Substitutions in an antibody Fv against an mRNA interferase

Target, an mRNA interferase from Bacteroidota: MVTKPFEIYLANLNQKKGHEVGKTRPVVVVHSQLIEGLLTTSMICPITTQLSSATLLRVHIPFQDAATTGLSGPSDVIVDQIRSIDNQRLIKKLGELPSAQAEQLQKNLQTILAV

Starting template, each chain numbered sequentially: VH: EVQLQESGPSLVKPSQTLSLTCSVTGDDFNNAFWSWIRKFPGNKLEYMGYILFFGLTVYHPSLKSRISITRDTSKNQHYLQLSSVTTEDTATYYCANGLFGYWGEGTLVTVSA VL: DIVLTQSPATLSVTPGDSVSLSCRASQSVKVLLHWYQQKSHESPRLLIKYATISMSGIPSRFSGSGSGTDFTLSINSVETEDFGMYFCQQRSKRPFTFGGGTKLEIK

Co-folded model of the target and the binder:
């Protein structure tokens, strides 16, 4: 599987032992600003519907973009929870981050990573 | 729960290379950002550097000529090498995962003849 | 390098006292200032990120304030488990730097 920058996927983020189902949530792929390569993993930021006013740590995705994003409601990208996940945890593509939010996410990541 | 453990020699002779391994275990860990920090006698902390999942390294300028941070993602390990050590490199060495994430227990390394 | 100056170096208090720990940066770090606690024989624990945001599981008696160059960690009603070292860290500019620490000890 090859992921592209700023694509939104449904992903299984938390593995639970036993009979529990892991937590599933939308994520946005962010590796385009850092690297493109032949990886079996993707850099992602989780997306949440629990909105916050913290603009450095959050990029707001308004619901009006739902046709592009595939999200079911207003959402925030959780910028400081950036992580790498195995591509096998990506369930399906939901859509893409609009260009304005993608630019903002890139700026916020550069700030918190000091790169 | 994520657990980090530093391993390596506790005594290193001057002019040798200090080599440490950080092993990460647990169900939900961040392998995007891996750092090494050391604490000198007297409680001074120094952020030595970090490596991102795609191999980009950033090093403290004073260490740039002597430090190497590498990783093996298949083993969930990352490594510190610090060459040409002196007694001034005696410290407790910590690995850390994530932007602010989990710190290991730390390992004291003494540089002594 | 950005120098972080913590004061006081040592703070001796009785459990139940409320205290404030200072961190002053040599140049603006905006809100990219973080607070750690380190108790004896333990690894550092992040208390507050981005000057004011408490980490999950941190007691509500801890709070952070400030921006730019002047930052404060406040502890309302110190408990015996709070004694130890406190460090501030900036991640605004490389190299990332720590303050010299404040030792919180029993009077």
């Amino acid at each position: 599987m090859v992921t592209k920058p700023f694509e939104i996927y449904l992903a299984n983020l938390n593995q639970k032992k036993g009979h529990e189902v892991g937590k599933t949530r939308p994520v946005v792929v962010v590796h385009s600003q850092l690297i493109e390569g032949l990886l079996t993993t993707s850099m992602i930021c989780p997306i949440t519907t629990q909105l916050s006013s913290a603009t450095l740590l959050r990029v707001h995705i308004p619901f009006q973009d739902a046709a592009t994003t595939g999200l079911s409601g207003p959402s925030d990208v959780i910028v400081d929870q950036i992580r790498s996940i195995d591509n096998q945890r990506l369930i399906k593509k939901l859509g893409e981050l609009p260009s304005a939010q993608a630019e903002q996410l890139q700026k916020n990541l550069q700030t918190i990573l000091a790169v | 729960e994520v657990q980090l453990q530093e391993s390596g020699p506790s005594l290193v002779k001057p002019s040798q290379t200090l080599s440490l391994t950080c092993s990460v275990t647990g169900d939900d860990f961040n392998n995007a950002f891996w750092s090494w920090i050391r604490k000198f006698p007297g409680n001074k902390l120094e952020y030595m550097g970090y490596i991102l999942f795609f191999g980009l390294t950033v090093y403290h300028p004073s260490l740039k000529s002597r430090i190497s941070i590498t990783r093996d993602t298949s083993k969930n390990q990352h490594y510190l090498q610090l060459s040409s050590v002196t007694t001034e490199d005696t410290a407790t060495y910590y690995c850390a995962n994530g932007l602010f994430g989990y710190w290991g227990e730390g390992t004291l390394v003494t540089v002594s003849a | 390098d950005i120098v972080l100056t913590q004061s006081p170096a040592t703070l001796s208090v009785t459990p139940g006292d409320s205290v404030s720990l200072s961190c002053r940066a040599s140049q603006s770090v905006k809100v990219l200032l973080h607070w750690y606690q380190q108790k004896s024989h333990e690894s550092p624990r992040l208390l507050i990120k981005y000057a004011t945001i408490s980490m999950s599981g941190i007691p509500s008696r801890f709070s952070g304030s400030g921006s730019g160059t002047d930052f404060t960690l406040s502890i309302n009603s110190v408990e015996t488990e709070d004694f130890g070292m406190y460090f501030c860290q900036q991640r605004s500019k490389r190299p990332f730097t720590f303050g010299g620490g404040t030792k919180l000890e029993i009077k």

All structures and changes in binding were computed, not measured.

1. The first mutant had arginine in place of heavy-chain Asn30, tyrosine for heavy-chain Phe54 and glutamine for light-chain Leu32. Phe54 had rested on target Ile35, while the other two only grazed the target. The combination was computed to be strongly unfavorable. No reliable complex emerged, leaving the cause unclear.

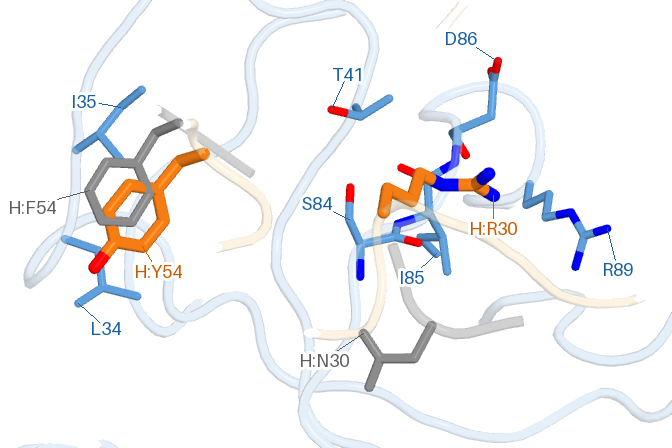
Heavy-chain Arg30 and Tyr54 (orange) in place of Asn30 and Phe54 (gray), overlaid on the earlier pose near target Ile35 and Ser84 (blue). These views use one predicted model apiece and draw its polar contacts as dashes; the discussion ignores those that don't recur across predictions.

2. Tyrosine again replaced heavy-chain Phe54 beside target Ile35, now with glutamine in place of heavy-chain Gly98, which lacked stable contacts. Computed to be favorable, this mutant became the template. Tyr54 reached target His31 and Met43 as well as Ile35. Heavy-chain Phe100 gained target Gln81, while heavy-chain Leu99 lost target Asp80. Broader aromatic packing may have helped, though Gln98, still without a stable contact, could have acted indirectly.

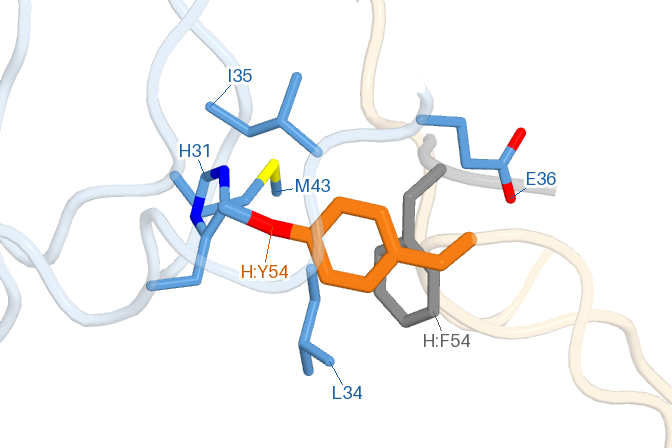
Tyrosine in place of heavy-chain Phe54, near target His31, Ile35 and Met43.

3. Serine replaced heavy-chain Asn30, valine heavy-chain Phe53 and glutamate light-chain Ser56. Asn30 had hydrogen-bonded to the target's Ile82 backbone, Phe53 had covered target Met43 and Ile82, and Ser56 was peripheral. The prediction was very unfavorable. Ser30 lost the bond and Val53 kept only Met43, suggesting that the shorter side chains could not reach Ile82.

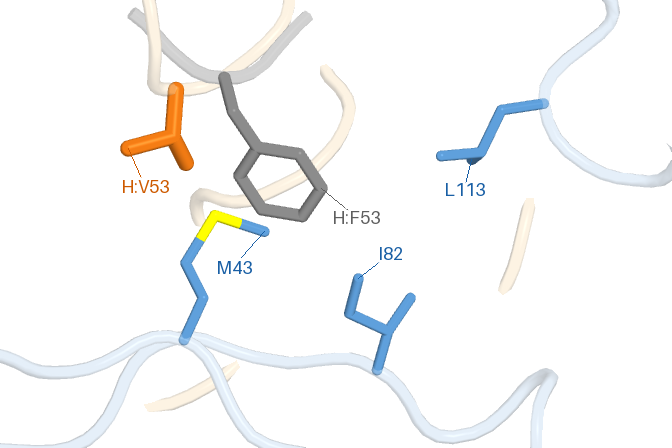
Valine in place of heavy-chain Phe53, near target Met43 and Ile82.

4. This mutant put glycine and asparagine in place of heavy-chain Phe33 and Tyr54, and proline and tyrosine in place of light-chain Ser56 and Phe96. Phe33 had contacted target Leu113, Tyr54 the patch around target Ile35, and Phe96 target Ala114. It was computed to be highly unfavorable, with no dependable binding geometry. Removing both heavy-chain rings may have cost too much packing.

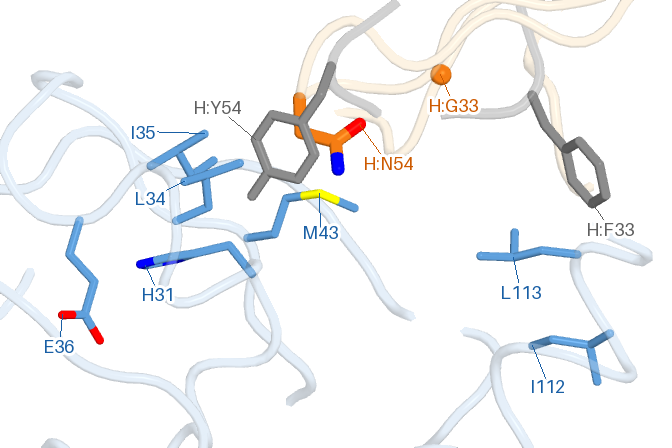
Asparagine and glycine in place of heavy-chain Tyr54 and Phe33, with target Ile35 and Leu113.

5. Phenylalanine returned in place of heavy-chain Tyr54, with asparagine for heavy-chain Phe100 and isoleucine for light-chain Val31. Phe100 had lain against target Glu20, Gln81 and Arg83, and Val31 had brushed target Leu56. Predicted binding was essentially unchanged, so the template stayed. In a shifted pose, Asn100 made no lasting contact and Phe54 kept only target Met43. New packing of Ile31 against Leu56, and of heavy-chain Phe53 against Arg83, perhaps compensated.

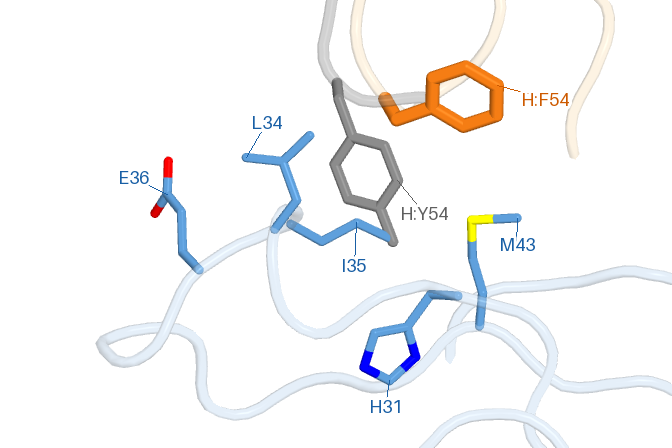
Phenylalanine in place of heavy-chain Tyr54, near target His31, Ile35 and Met43.

6. Leucine, valine and glutamine replaced heavy-chain Phe33, Tyr50 and Leu52, and phenylalanine replaced light-chain Tyr50. The heavy-chain tyrosine had hydrogen-bonded to the backbone of target Leu113, a residue Phe33 also touched. The light-chain one had contacted target Leu56, Leu57, Asp80 and Ile112. The set was computed to be unfavorable. Leu33 retained Leu113 and Gln52 met target Val115, but Phe50 kept only Leu57 and Ile112. Val50, lacking a hydroxyl, lost the backbone bond, a plausible cost.

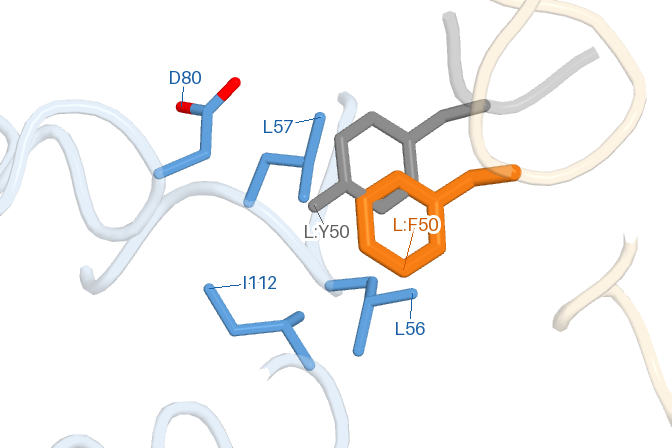
Phenylalanine in place of light-chain Tyr50, near target Leu56, Leu57, Asp80 and Ile112.

7. Phenylalanine in place of light-chain Tyr50 was next paired with serine for heavy-chain Asn31, which had skimmed target Ser84. The computed effect was about neutral, and neither was retained. Ser31 had no stable contact, while Phe50 held target Leu57, Asp80 and Ile112. The hydroxyl thus seemed dispensable on this largely hydrophobic patch.

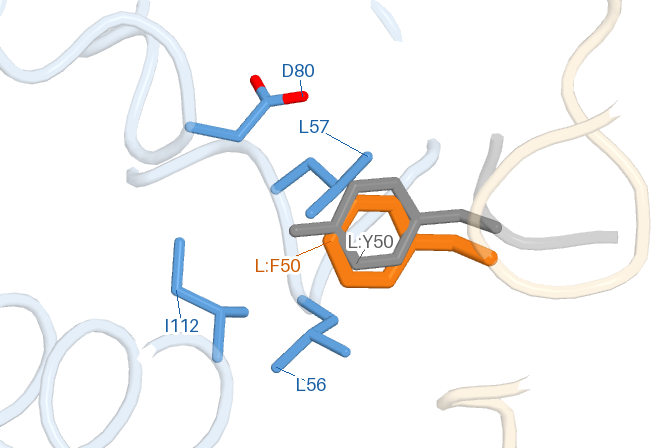
Light-chain Phe50 in place of tyrosine, beside target Leu57, Asp80 and Ile112.

8. The same phenylalanine for light-chain Tyr50 came with glutamine in place of heavy-chain Phe33 and leucine in place of light-chain Phe96, whose rings had touched target Leu113 and Ala114, respectively. This mutant was computed to be strongly favorable and became the template. The pose shifted, Gln33 hydrogen-bonded to the Leu113 backbone, and Leu96 kept Ala114, whose backbone now bonded to heavy-chain Tyr50. Heavy-chain Ala32 also gained target Ile82. Pairing exposed backbone with polar side chains probably helped, although no substitution was isolated.

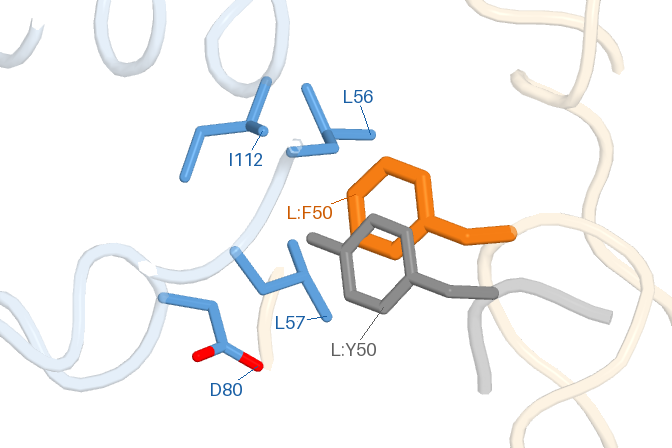
Phenylalanine replacing light-chain Tyr50, with target Leu56, Leu57 and Ile112.

9. Valine replaced heavy-chain Tyr102, while isoleucine, tyrosine and valine replaced light-chain Leu32, Ser56 and Leu96. Only the leucines had made stable contacts, Leu32 with target Thr111 and Leu96 with target Ala114. The result was computed to be markedly unfavorable. The pose moved, both contacts vanished, and light-chain Arg91 lost its bond to the target's Ile112 backbone. Beta-branched side chains may have been poor stand-ins for leucine's shape.

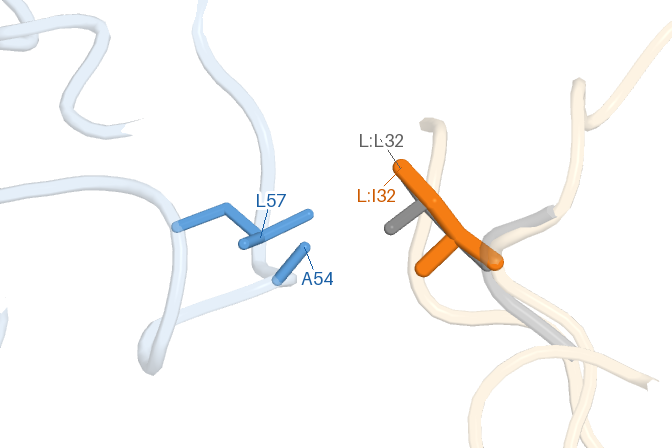
Isoleucine in place of light-chain Leu32, near target Ala54 and Leu57, with the earlier binder overlaid on the new pose.

10. The heavy chain received valine in place of Phe29, serine for Asn31, methionine for Trp34 and alanine for Val58. Only Phe29 had made a substantial contact, with target Arg83. The prediction was favorable, and this mutant became the template. None of the new residues engaged the target firmly, but heavy-chain Leu99 gained target Leu113, and heavy-chain Phe100 and Tyr102 gained target His19. A contact with target Val115 and a bond to target Ile112 were lost. The benefit was probably indirect, through repositioned loops.

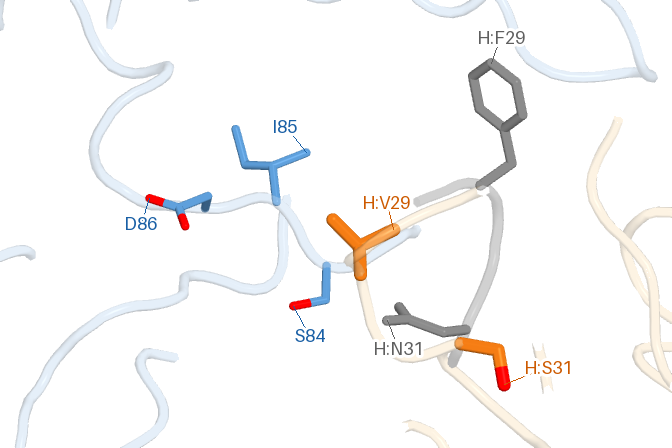
Valine and serine in place of heavy-chain Phe29 and Asn31, near target Ser84 and Asp86, with the earlier binder overlaid on the new pose.

11. Histidine went in place of light-chain Arg91, which had lightly touched target Thr111 through Ala114, and asparagine in place of light-chain Leu96, which had rested against Ala114. The pair was computed to be very unfavorable. No trustworthy complex was obtained, but a polar amide may have been a poor partner for alanine's methyl group.

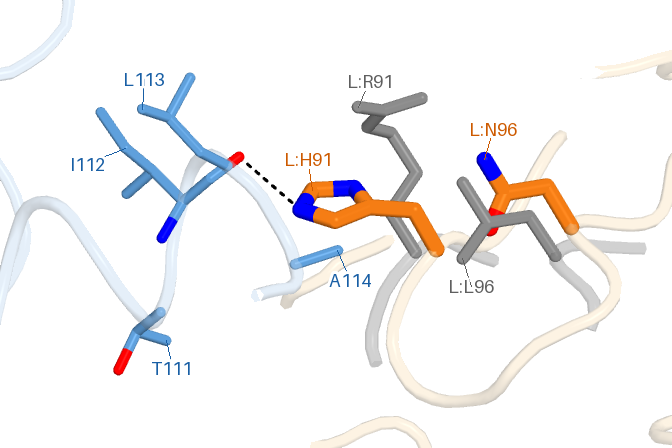
Histidine and asparagine in place of light-chain Arg91 and Leu96, with target Thr111 through Ala114.

12. Histidine replaced heavy-chain Asp28, and leucine and tyrosine replaced light-chain Ser56 and Arg94. All had made glancing contacts, including with target Arg89, His19 and Val115, respectively. The computed effect was strongly unfavorable. The pose shifted, none of the new residues held a contact, and heavy-chain Leu99 and Tyr102 lost packing against target Leu113 and Glu20. The peripheral charges may have helped orient the antibody.

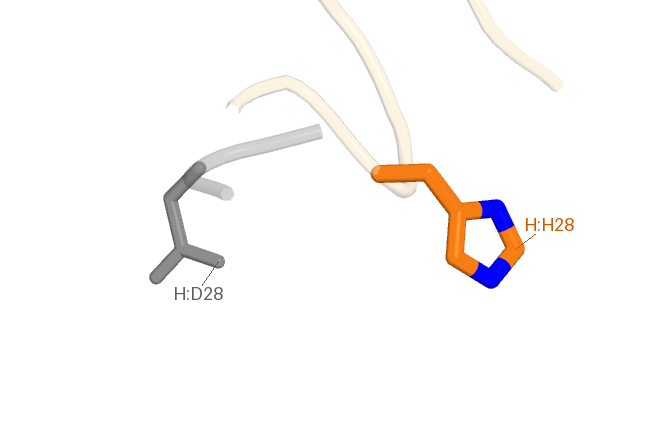
Histidine in place of heavy-chain Asp28, with the earlier binder overlaid on the new pose and no target residue near enough to draw.

13. Threonine, isoleucine and methionine replaced heavy-chain Ala32, Leu99 and Phe100, and tyrosine replaced light-chain Leu96. The old residues had contacted target Ile82, Leu113, the patch around His19, and Ala114, in that order. This mutant was computed to be highly unfavorable. It could not be placed reliably on the target, so contacts offered no explanation.

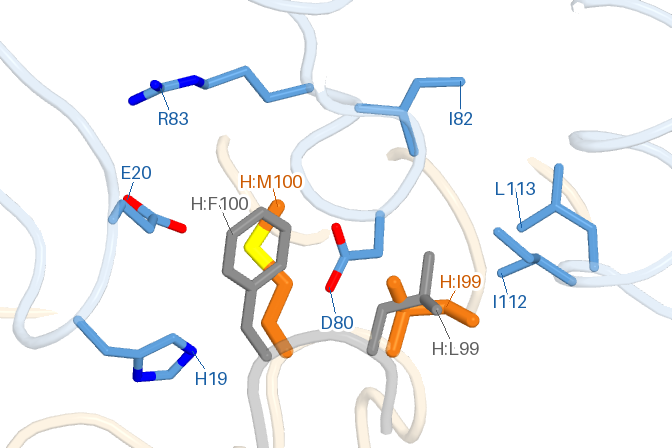
Methionine and isoleucine in place of heavy-chain Phe100 and Leu99, with target His19, Arg83 and Leu113.

14. The heavy chain took asparagine in place of Ser31, phenylalanine for both Gln33 and Tyr54, and arginine for Phe100. Gln33 had bonded to the target's Leu113 backbone and Phe100 had covered target His19, Glu20, Gln81 and Arg83, while the others were marginal. The prediction was sharply unfavorable. Phe33 touched Leu113 without the bond, and Arg100 sat close to Arg83. Charge repulsion could explain why this fared worse than the earlier mutant with uncharged Asn100, though the templates differed.

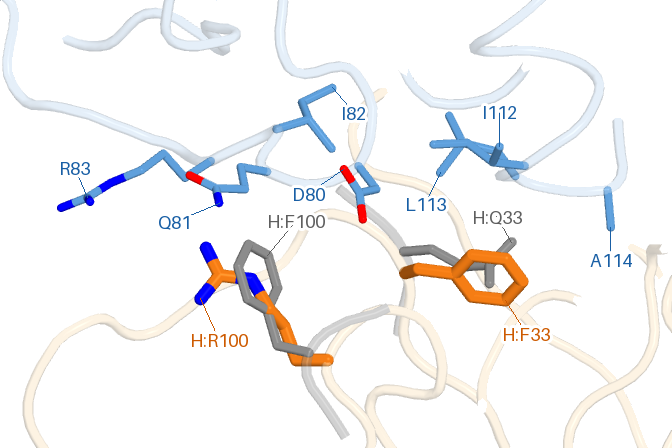
Arginine and phenylalanine in place of heavy-chain Phe100 and Gln33, near target Arg83 and Leu113.

15. Phenylalanine went in place of heavy-chain Asn30, whose backbone had bonded to that of target Ser84, and serine in place of heavy-chain Leu99, which had contacted target Leu113. The pair was computed to be unfavorable. Phe30 kept a backbone bond and added packing against target Gln33, Ile35 and Ser84. However, Ser99 lost Leu113 and heavy-chain Tyr102 lost target Glu20, which likely outweighed the gain.

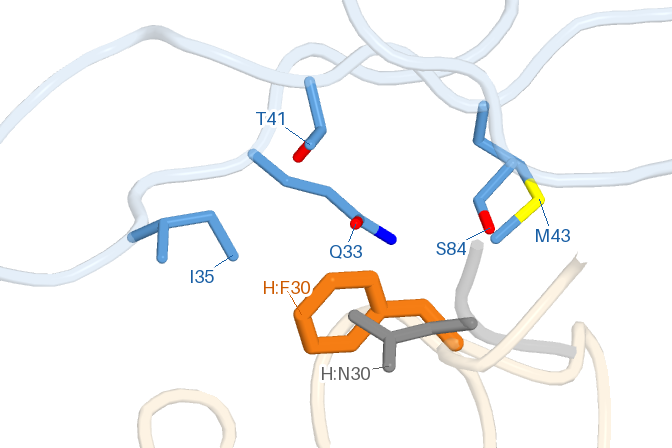
Phenylalanine in place of heavy-chain Asn30, near target Gln33, Ile35 and Ser84.

The best design was mutant 10, predicted to bind far better than the start. It carried heavy-chain Val29, Ser31, Gln33, Met34, Tyr54, Ala58 and Gln98, with light-chain Phe50 and Leu96.

Final sequence: VH: EVQLQESGPSLVKPSQTLSLTCSVTGDDVNSAQMSWIRKFPGNKLEYMGYILFYGLTAYHPSLKSRISITRDTSKNQHYLQLSSVTTEDTATYYCANQLFGYWGEGTLVTVSA VL: DIVLTQSPATLSVTPGDSVSLSCRASQSVKVLLHWYQQKSHESPRLLIKFATISMSGIPSRFSGSGSGTDFTLSINSVETEDFGMYFCQQRSKRPLTFGGGTKLEIK

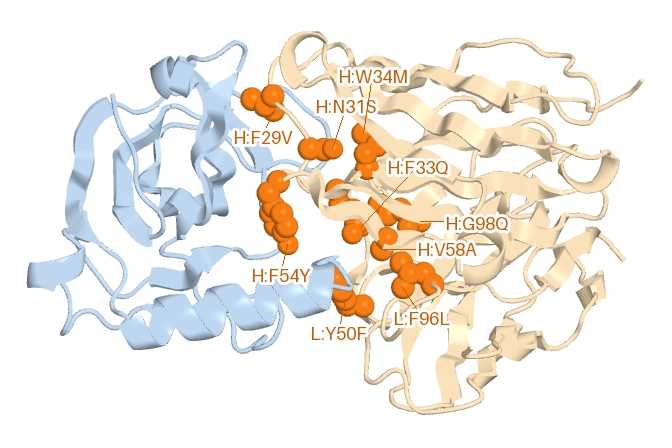
The final complex, with the target pale blue, the antibody pale orange and side chains that differ from the start as orange spheres.

The predictions favored polar partners for the target's C-terminal backbone, with heavy-chain Gln33 bonding to Leu113 and heavy-chain Tyr50 to Ala114. Around these they favored hydrophobic packing: leucines at heavy-chain 99 and light-chain 32 and 96 against target Leu113, Thr111 and Ala114, an aromatic ring at light-chain 50 over target Leu56, Leu57 and Ile112, and another at heavy-chain 53 over target Met43 and Ile82. Heavy-chain Phe100 and Tyr102 covered target His19 and Glu20, and light-chain Lys49 formed a salt bridge with target Asp80.

Judged from combined substitutions, the predictions disfavored a positive charge near target Arg83, small side chains at heavy-chain 50, 53 or 99, and tyrosine, valine or asparagine at light-chain 96.